Designing a minibinder against a LuxR family regulatory protein

The target is a LuxR family regulatory protein from Enterobacteriaceae.

Target sequence: MHKILLIDRCHYTRQGFKYWLSQNTAFSISETDNLLLAREKIIQWRPNLVIADFTSFASTLHNIQQLSSIYSACGASIRLMLLNSIRHEKIEEYCLAQGSRSLYSKSVPLAELYDTIQKQLSARPPFHPVRQYTSPLLTLREERILKLWTDEANNDFIATIMGISTKTVYTYKRNIRMKLGINNRYSLFIEQQH

Starting binder sequence: MEEEKFISEEELERRKKNFPSVIRKLEEKARELGLEGDASLQAKIDYAMIRAIEGDEEVFKENLRDYFGFDEKEVEEIAREAMRLVS

Predicted structure:
Amino acid sequence: MHKILLIDRCHYTRQGFKYWLSQNTAFSISETDNLLLAREKIIQWRPNLVIADFTSFASTLHNIQQLSSIYSACGASIRLMLLNSIRHEKIEEYCLAQGSRSLYSKSVPLAELYDTIQKQLSARPPFHPVRQYTSPLLTLREERILKLWTDEANNDFIATIMGISTKTVYTYKRNIRMKLGINNRYSLFIEQQH
Amino acid sequence: MEEEKFISEEELERRKKNFPSVIRKLEEKARELGLEGDASLQAKIDYAMIRAIEGDEEVFKENLRDYFGFDEKEVEEIAREAMRLVS
């Protein structure tokens, strides 16, 4: 059983890939359009392969830093395969510097893409491009707050557990959104806790 | 739907120029810890400086401890200087 996580902001692309890949009963597919949730799924679900279009997040402040949190969560053991939907010089440069030789265009034929996925899943632990070391962007306190937040704790409970004011909880939540590239208040994790 | 407004990269770089002594201390500490090869280093400096620029002294101090491992004496000295420079 190979666990594959799809990260892409485009709903139709995600659903199309999910359906297509699910034809192979050896694959277990999860997907998200949210970098915060993607990071949590990488940590907790431990996929064998992450297939991501980071260019679909090109409008976020510090998008390179957002990428670094995903790379850090993957570490050395989780393979990352990148698909471009658009050109983005800074994202492409960062990925190449990380040694991401799995950088592909979404325009490649599906049969070729499928073969590449199979090769990624069957390869011995990487014959690896050298990756630049990438430390976590969230502080330990921010990690704790994020965990409580995703467990649907309200701000008053978070403030009590952390020993801080509710105003400070709002500041930390804003920091987390900034660091993970979540700038839309419609996002799954923002403003769900009224 | 209202989008969150964060400081722009251009504005951040401009504002950082008012904090040369603070940034030098962060870079110096990073060298002591061998962090020059860390792809997150510049982002960590930027996120800490955003807290200083926005006057969030308590969170700035937390970033100094967590990102850079400054001791409490260093944290207080650096935060005091940053708050002086923001005004």

Nothing here is measured; every structure and every effect on binding is a computed prediction.

1. Is it worth changing the binder's asparagine 63 to tyrosine and aspartate 66 to glutamate? Both sit in helix 4: Asn63 grazes target Thr139, while Asp66 rests against it and hydrogen-bonds to the target's Leu140 backbone. Result: Probably, yes. A gain in binding is predicted, and both mutations are carried forward. Tyr63 lies against target Thr139, Glu142 and Lys179, hydrogen-bonding to the last two, and Glu66 keeps the aspartate's contacts while adding packing against Leu140. Binder Glu62 also gains hydrogen bonds to target Thr139 and Tyr172. Longer reach plausibly helps, though neither mutation can be credited alone.

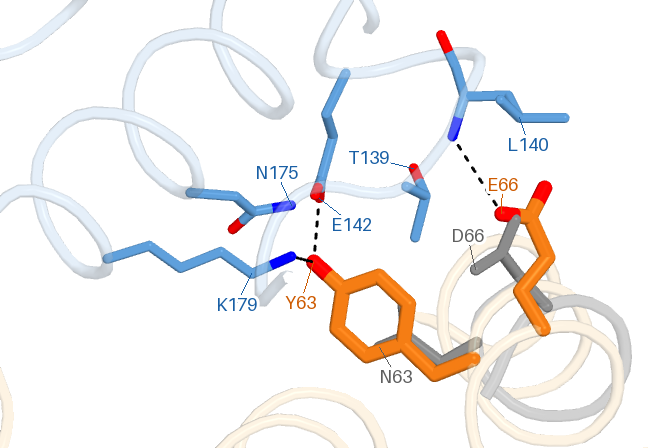
Asparagine 63 to tyrosine and aspartate 66 to glutamate, with old side chains gray, new ones orange, and target residues including Thr139, Glu142 and Lys179 blue. Each close-up shows one of several predicted models, with close polar atoms joined by dashes; the discussion ignores those that don't recur across predictions.

2. Should the binder mutations glutamate 36 to glutamine, aspartate 38 to glutamate and serine 40 to arginine go into affinity maturation? Glu36 has no lasting target contact, but loop residue Asp38 and helix 3 residue Ser40 both hydrogen-bond to target Ser135. Result: No; they seem to undermine predicted binding severely relative to the best design so far. The candidate cannot be placed reliably on the target. Perhaps the bonds around Ser135 need short side chains.

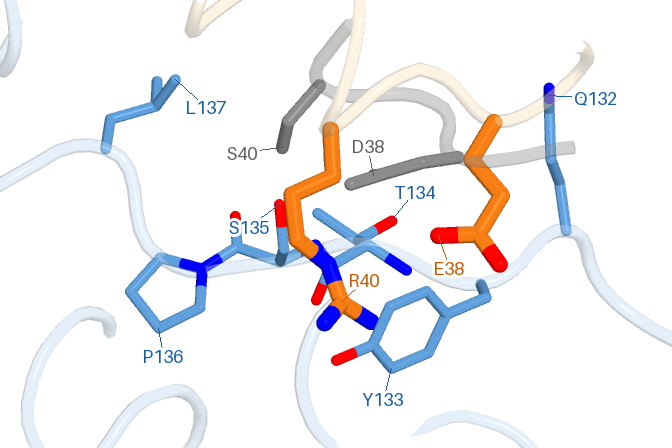
Serine 40 to arginine and aspartate 38 to glutamate, overlaid on the earlier pose beside target Tyr133 and Ser135.

3. Does changing the binder's glutamate 3 to arginine, phenylalanine 6 to tyrosine and glutamate 66 to arginine reduce binding? In the opening loop, Glu3 brushes target Asn183 and Phe6 nestles against target Arg174, Arg177 and Met178; Glu66 meets target Thr139 and Leu140. Result: Yes, predicted binding drops sharply. No dependable bound arrangement emerges. Two acid-to-base swaps may suit this arginine-rich surface poorly, but their effect cannot be separated from the tyrosine's.

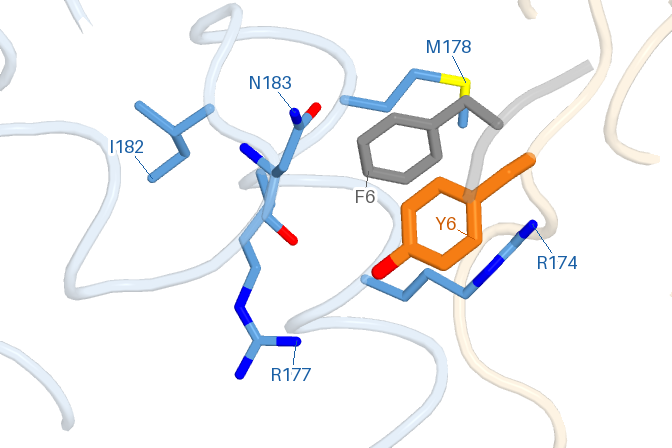
Phenylalanine 6 to tyrosine, overlaid on the earlier pose beside target Arg174, Arg177 and Met178.

4. Is changing the binder's methionine 1 to leucine, glutamate 2 to tyrosine and glycine 37 to isoleucine a gain, a loss or neutral? These loop residues only skim the target: Met1 at Tyr186, Glu2 at Asn184, and Gly37 at Gln132 and Tyr133. Result: A large predicted loss. The binder's placement becomes uncertain, which such light contacts do not explain. Possibly the loop needs glycine's backbone freedom.

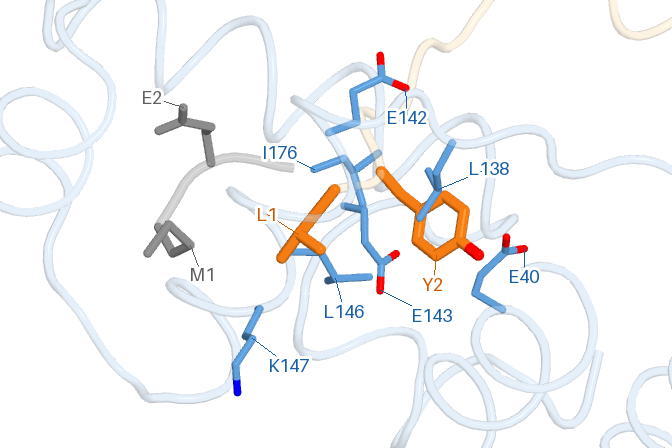
Glutamate 2 to tyrosine and methionine 1 to leucine, overlaid on the earlier pose with target Glu142, Glu143 and Leu146.

5. Would it pay to change glutamate 62 to lysine, glutamate 66 to aspartate and tyrosine 67 to valine in binder helix 4? Glu62 contacts target Thr139, Arg141 and Tyr172, and Glu66 contacts target Thr139 and Leu140. Tyr67 hydrogen-bonds to target Lys179 and the Leu137 backbone. Result: Probably not; binding is predicted to fall steeply. No convincing complex forms. Valine cannot supply tyrosine's side-chain hydrogen bonds, and lysine may repel Arg141, so either could contribute.

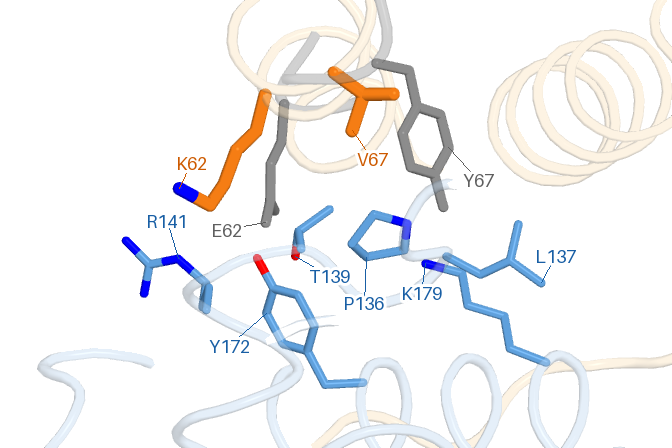
Tyrosine 67 to valine and glutamate 62 to lysine, overlaid on the earlier pose beside target Leu137, Arg141 and Lys179.

6. Does tyrosine 47 to leucine belong in the binder's affinity maturation? From helix 3, Tyr47 presses against target Leu137, Met178 and Lys179. Result: No; it is predicted to weaken binding greatly. Leu47 reaches the same residues, but the binder shifts, and its Glu4 loses a backbone hydrogen bond to target Asn183. The broad aromatic ring probably seats the helix in a way that the smaller, branched leucine cannot.

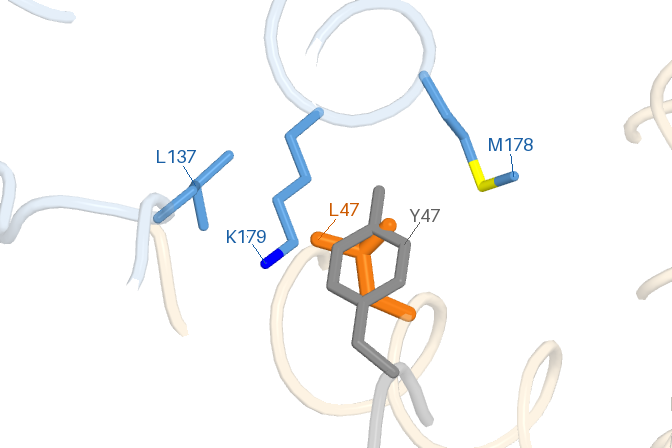
Tyrosine 47 to leucine, with target Leu137, Met178 and Lys179.

7. Does isoleucine 50 to threonine weaken binding? Ile50, in binder helix 3, leans on target Met178. Result: Yes, predicted binding falls. Thr50 still meets Met178, while the backbone bond between binder Glu4 and target Asn183 is lost. A smaller, more polar side chain is probably a poorer partner for a hydrophobic methionine.

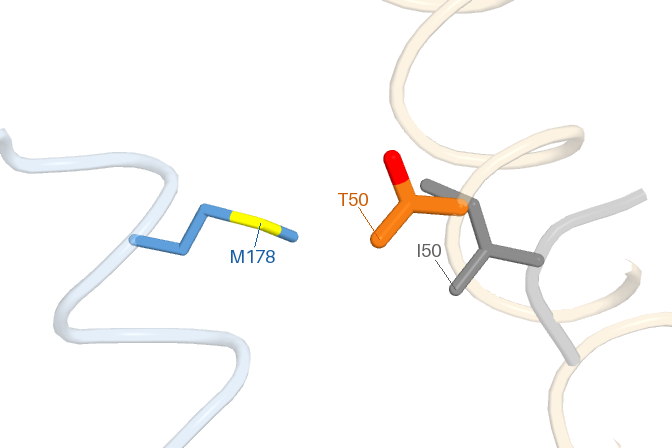
Isoleucine 50 to threonine, with target Met178.

8. How should we label arginine 51 to methionine: gain, loss or neutral? Arg51, in binder helix 3, hydrogen-bonds to target Asn175 and lies near target Arg174. Result: A predicted gain, and this candidate becomes the best design so far. Met51 fits against target Thr171 and Asn175, and binder Tyr47, Asp56 and Glu58 gain hydrogen bonds to the target's Lys179 backbone, Thr171 and Thr168, respectively. Relief of repulsion between the arginines is a likely reason. Binder Glu4 loses its salt bridge to Arg174 and its backbone bond to target Asn183, so losing that bond is unlikely by itself to explain the previous two results.

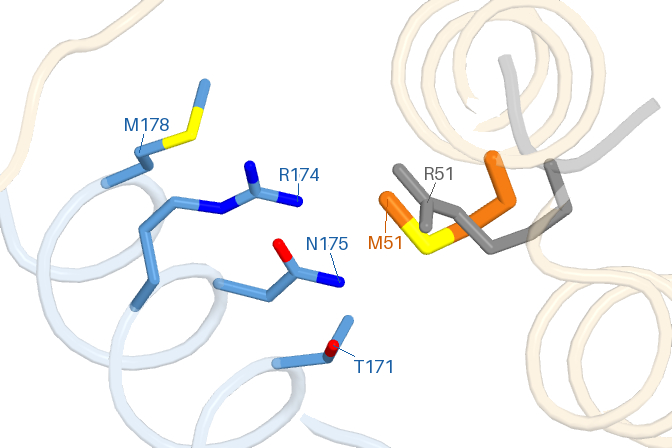
Arginine 51 to methionine, with target Thr171, Arg174 and Asn175.

9. Are glutamate 4 to lysine, alanine 39 to leucine and isoleucine 50 to methionine worth making in the binder? Glu4 forms a salt bridge with target Arg177, loop residue Ala39 pairs backbones with target Tyr133, and Ile50 now only grazes target Met178. Result: Probably not; far weaker binding is predicted. The candidate finds no well-defined position. Lysine beside the target's arginines is one suspect, and crowding by leucine is another.

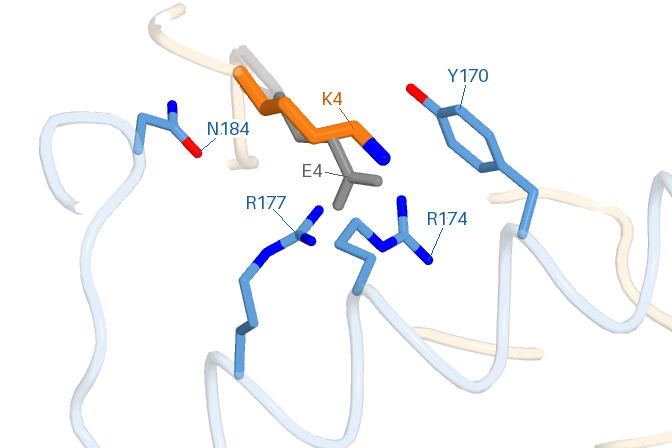
Glutamate 4 to lysine, overlaid on the earlier pose beside target Tyr170, Arg174 and Arg177.

10. Should the binder take glutamate 4 to phenylalanine, aspartate 38 to glutamine and alanine 43 to tyrosine into affinity maturation? Glu4 lies along target Tyr170, Arg174 and Arg177, Asp38 holds target Tyr133 and Ser135, and Ala43 in helix 3 touches target Gln65 and Leu137. Result: No; modelled binding suffers badly. Phe4 keeps the same neighbours without the salt bridge, and Tyr43 touches Leu137, but Gln38 disengages. The binder shifts, and its Ala39 and Ser40 lose hydrogen bonds to Tyr133 and Ser135. Release of this target loop may account for the decline.

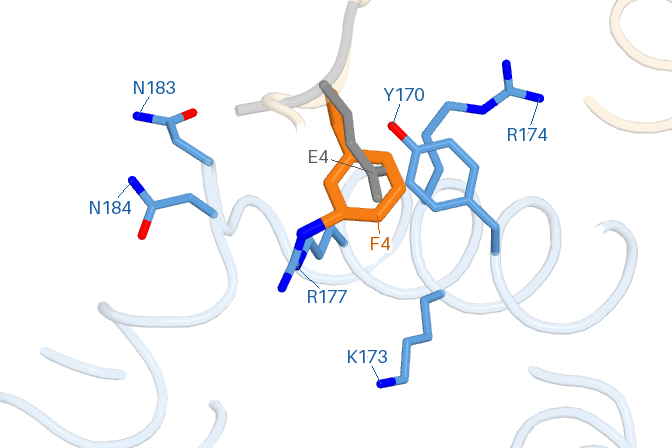
Glutamate 4 to phenylalanine, with target Tyr170, Arg174 and Arg177.

11. Does the binder mutation tyrosine 63 to methionine reduce binding? Tyr63 sits against target Thr139 and hydrogen-bonds to target Glu142, Asn175 and Lys179. Result: Yes, a large reduction is predicted. Met63 makes only glancing contact with these residues, and binder Tyr47 loses its bond to the Lys179 backbone. This lone mutation suggests that the site needs a rigid ring delivering a hydroxyl to polar partners, which methionine cannot offer.

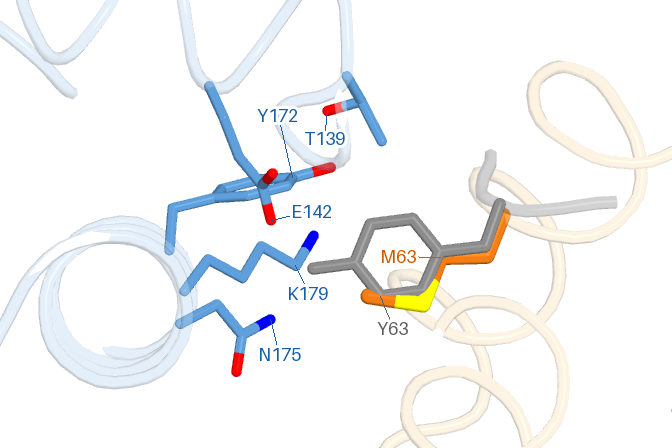
Tyrosine 63 to methionine, with target Thr139, Glu142, Asn175 and Lys179.

12. Gain, loss or neutral: which describes changing the binder's tyrosine 63 to glycine, glutamate 66 to alanine and tyrosine 67 to arginine? All three touch target Thr139, and both tyrosines hydrogen-bond to target Lys179. Result: A predicted loss, and a large one. There is no trustworthy bound structure to inspect. Helix 4 probably gives up much of its binding face, and glycine may also destabilize the helix.

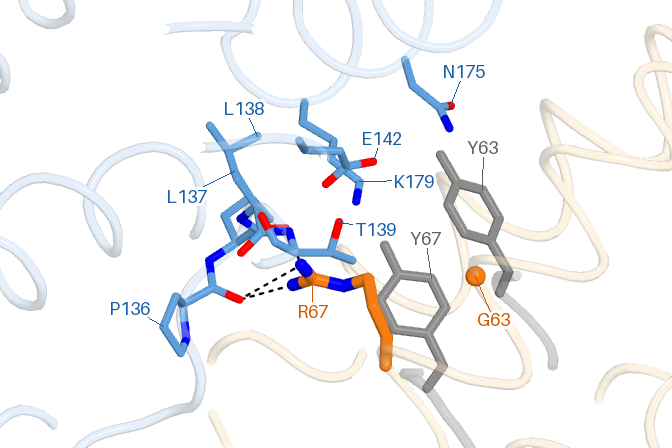
Tyrosine 67 to arginine and tyrosine 63 to glycine, with target Leu137, Thr139, Glu142 and Lys179.

13. Is glutamate 4 to arginine worthwhile for the binder? Glu4 adjoins target Tyr170 and Arg174 and pairs its charge with target Arg177. Result: Probably not; binding is expected to fall a long way. The binder moves, Arg4 hydrogen-bonds to target Gln44 instead, and binder Asp38 lets go of target Tyr133 and Ser135. The target's arginines likely repel a positive charge at this position.

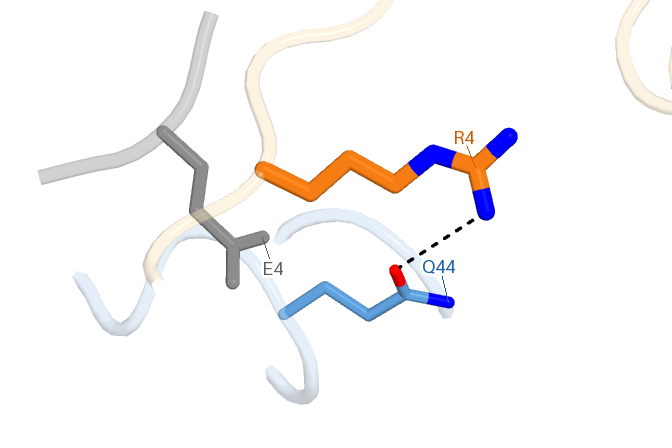
Glutamate 4 to arginine beside target Gln44, with the old binder overlaid on the new pose.

14. Should affinity maturation include the binder mutations glutamate 54 to aspartate, aspartate 56 to alanine and tyrosine 67 to arginine? Glu54 in helix 3 forms a salt bridge with target Arg174, loop residue Asp56 hydrogen-bonds to target Thr171, and Tyr67 engages target Leu137, Thr139 and Lys179. Result: No; computed binding is much poorer. Asp54 preserves the salt bridge, but Ala56 loses contact, Arg67 retains only Thr139, and the binder is displaced. The missing hydrogen bonds at positions 56 and 67 could both matter.

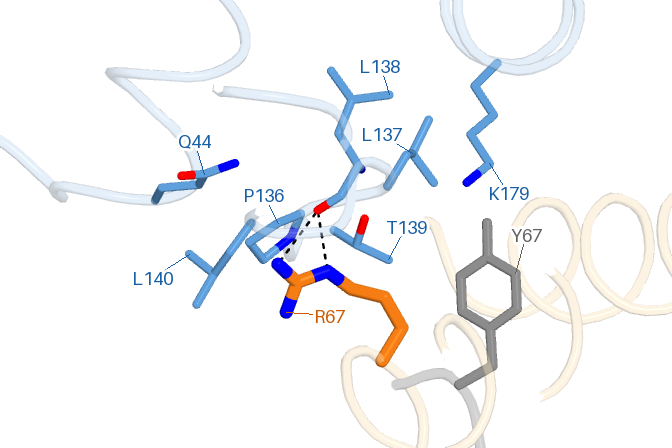
Tyrosine 67 to arginine, with target Leu137, Thr139 and Lys179.

15. Does binding weaken when the binder's glutamate 4 changes to methionine, phenylalanine 6 to tryptophan and alanine 39 to threonine? Glu4 contacts target Tyr170, Arg174 and Arg177; Phe6 contacts target Arg174, Met178 and Asn183; Ala39 lies along target Gln132 to Thr134. Result: No, predicted binding increases, and all three mutations are kept. Met4 rests on Arg174 and Trp6 on Met178. Thr39 adds hydrogen bonds to target Thr134 and the Tyr133 backbone, and binder Gly37 also pairs with that backbone. A firmer hold on this loop may outweigh the lost Arg177 salt bridge, though the credit belongs to the set.

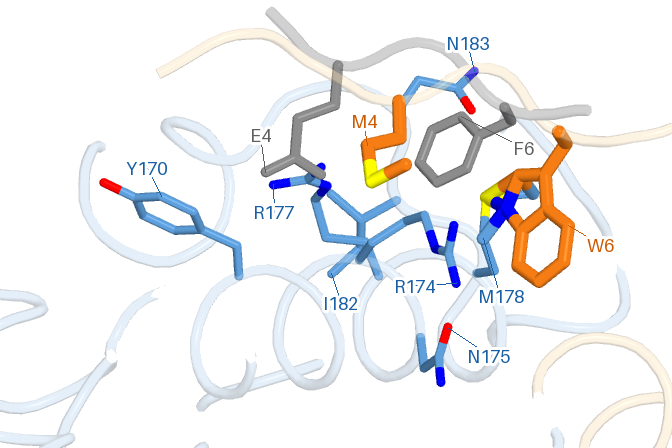
Phenylalanine 6 to tryptophan and glutamate 4 to methionine, with target Arg174, Arg177 and Met178.

16. Would you call tyrosine 67 to histidine in the binder a gain, a loss or neutral? Tyr67 lies against target Leu137 and Thr139, hydrogen-bonding to the Leu137 backbone and target Lys179. Result: A large predicted loss against the best design so far. The binding geometry becomes unreliable. Histidine is aromatic and polar too, but probably too short to reach the partners of tyrosine's hydroxyl.

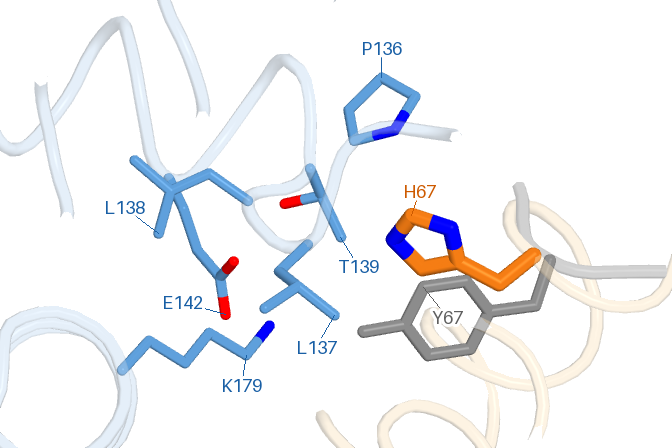
Tyrosine 67 to histidine, with target Leu137, Thr139 and Lys179.

17. Is it worth changing the binder's tryptophan 6 to phenylalanine, threonine 39 to glutamate and glutamate 54 to tyrosine? Trp6 touches target Met178, Thr39 hydrogen-bonds to target Tyr133 and Thr134, and Glu54 pairs with target Arg174. Result: Probably not; a steep fall in binding is predicted. No clear docking position emerges. Removing the salt bridge and lengthening the side chain at position 39 are both plausible causes.

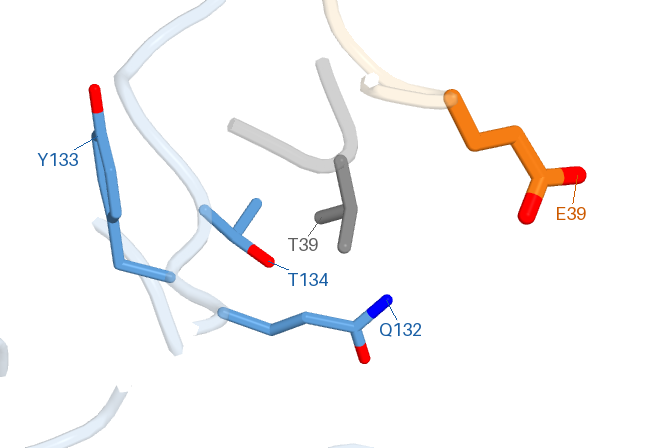
Threonine 39 to glutamate, overlaid on the earlier pose beside target Gln132, Tyr133 and Thr134.

The best design overall is candidate 15, which has a confidently modelled interface and is predicted to bind far better than the start. Its new residues are Met4, Trp6, Thr39, Met51, Tyr63 and Glu66.

Final binder sequence: MEEMKWISEEELERRKKNFPSVIRKLEEKARELGLEGDTSLQAKIDYAMIMAIEGDEEVFKEYLREYFGFDEKEVEEIAREAMRLVS

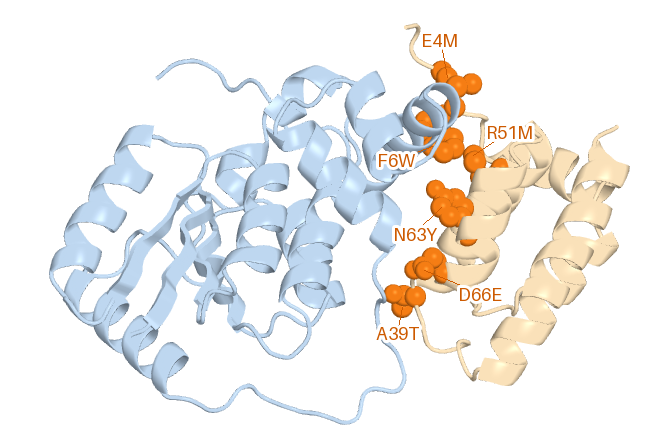
The whole final complex, with the target pale blue, the binder pale orange, and side chains that differ from the start as orange spheres.

So what does this target want from a binder? The predictions favor tyrosines at binder positions 63 and 67, both hydrogen-bonding to target Lys179, with Tyr63 also reaching target Glu142 and Asn175 and Tyr67 the target's Leu137 backbone. In binder helix 3, they favor aromatic Tyr47 and hydrophobic Ile50 near target Met178, and uncharged methionine over arginine at position 51. Single mutations support each of these preferences.

Less certainly, because the evidence comes from combined mutations, the predictions favor small or short polar residues at binder positions 37 to 40, along target Gln132 to Ser135, and Met4 and Trp6 together with Thr39. They also favor keeping the binder's acidic Glu54, Asp56 and Glu62 facing target Arg174, Thr171 and Arg141, respectively. They argue against positive charge near target Arg174 and Arg177, longer side chains against the Ser135 loop, and replacing any of the three interface tyrosines with smaller residues.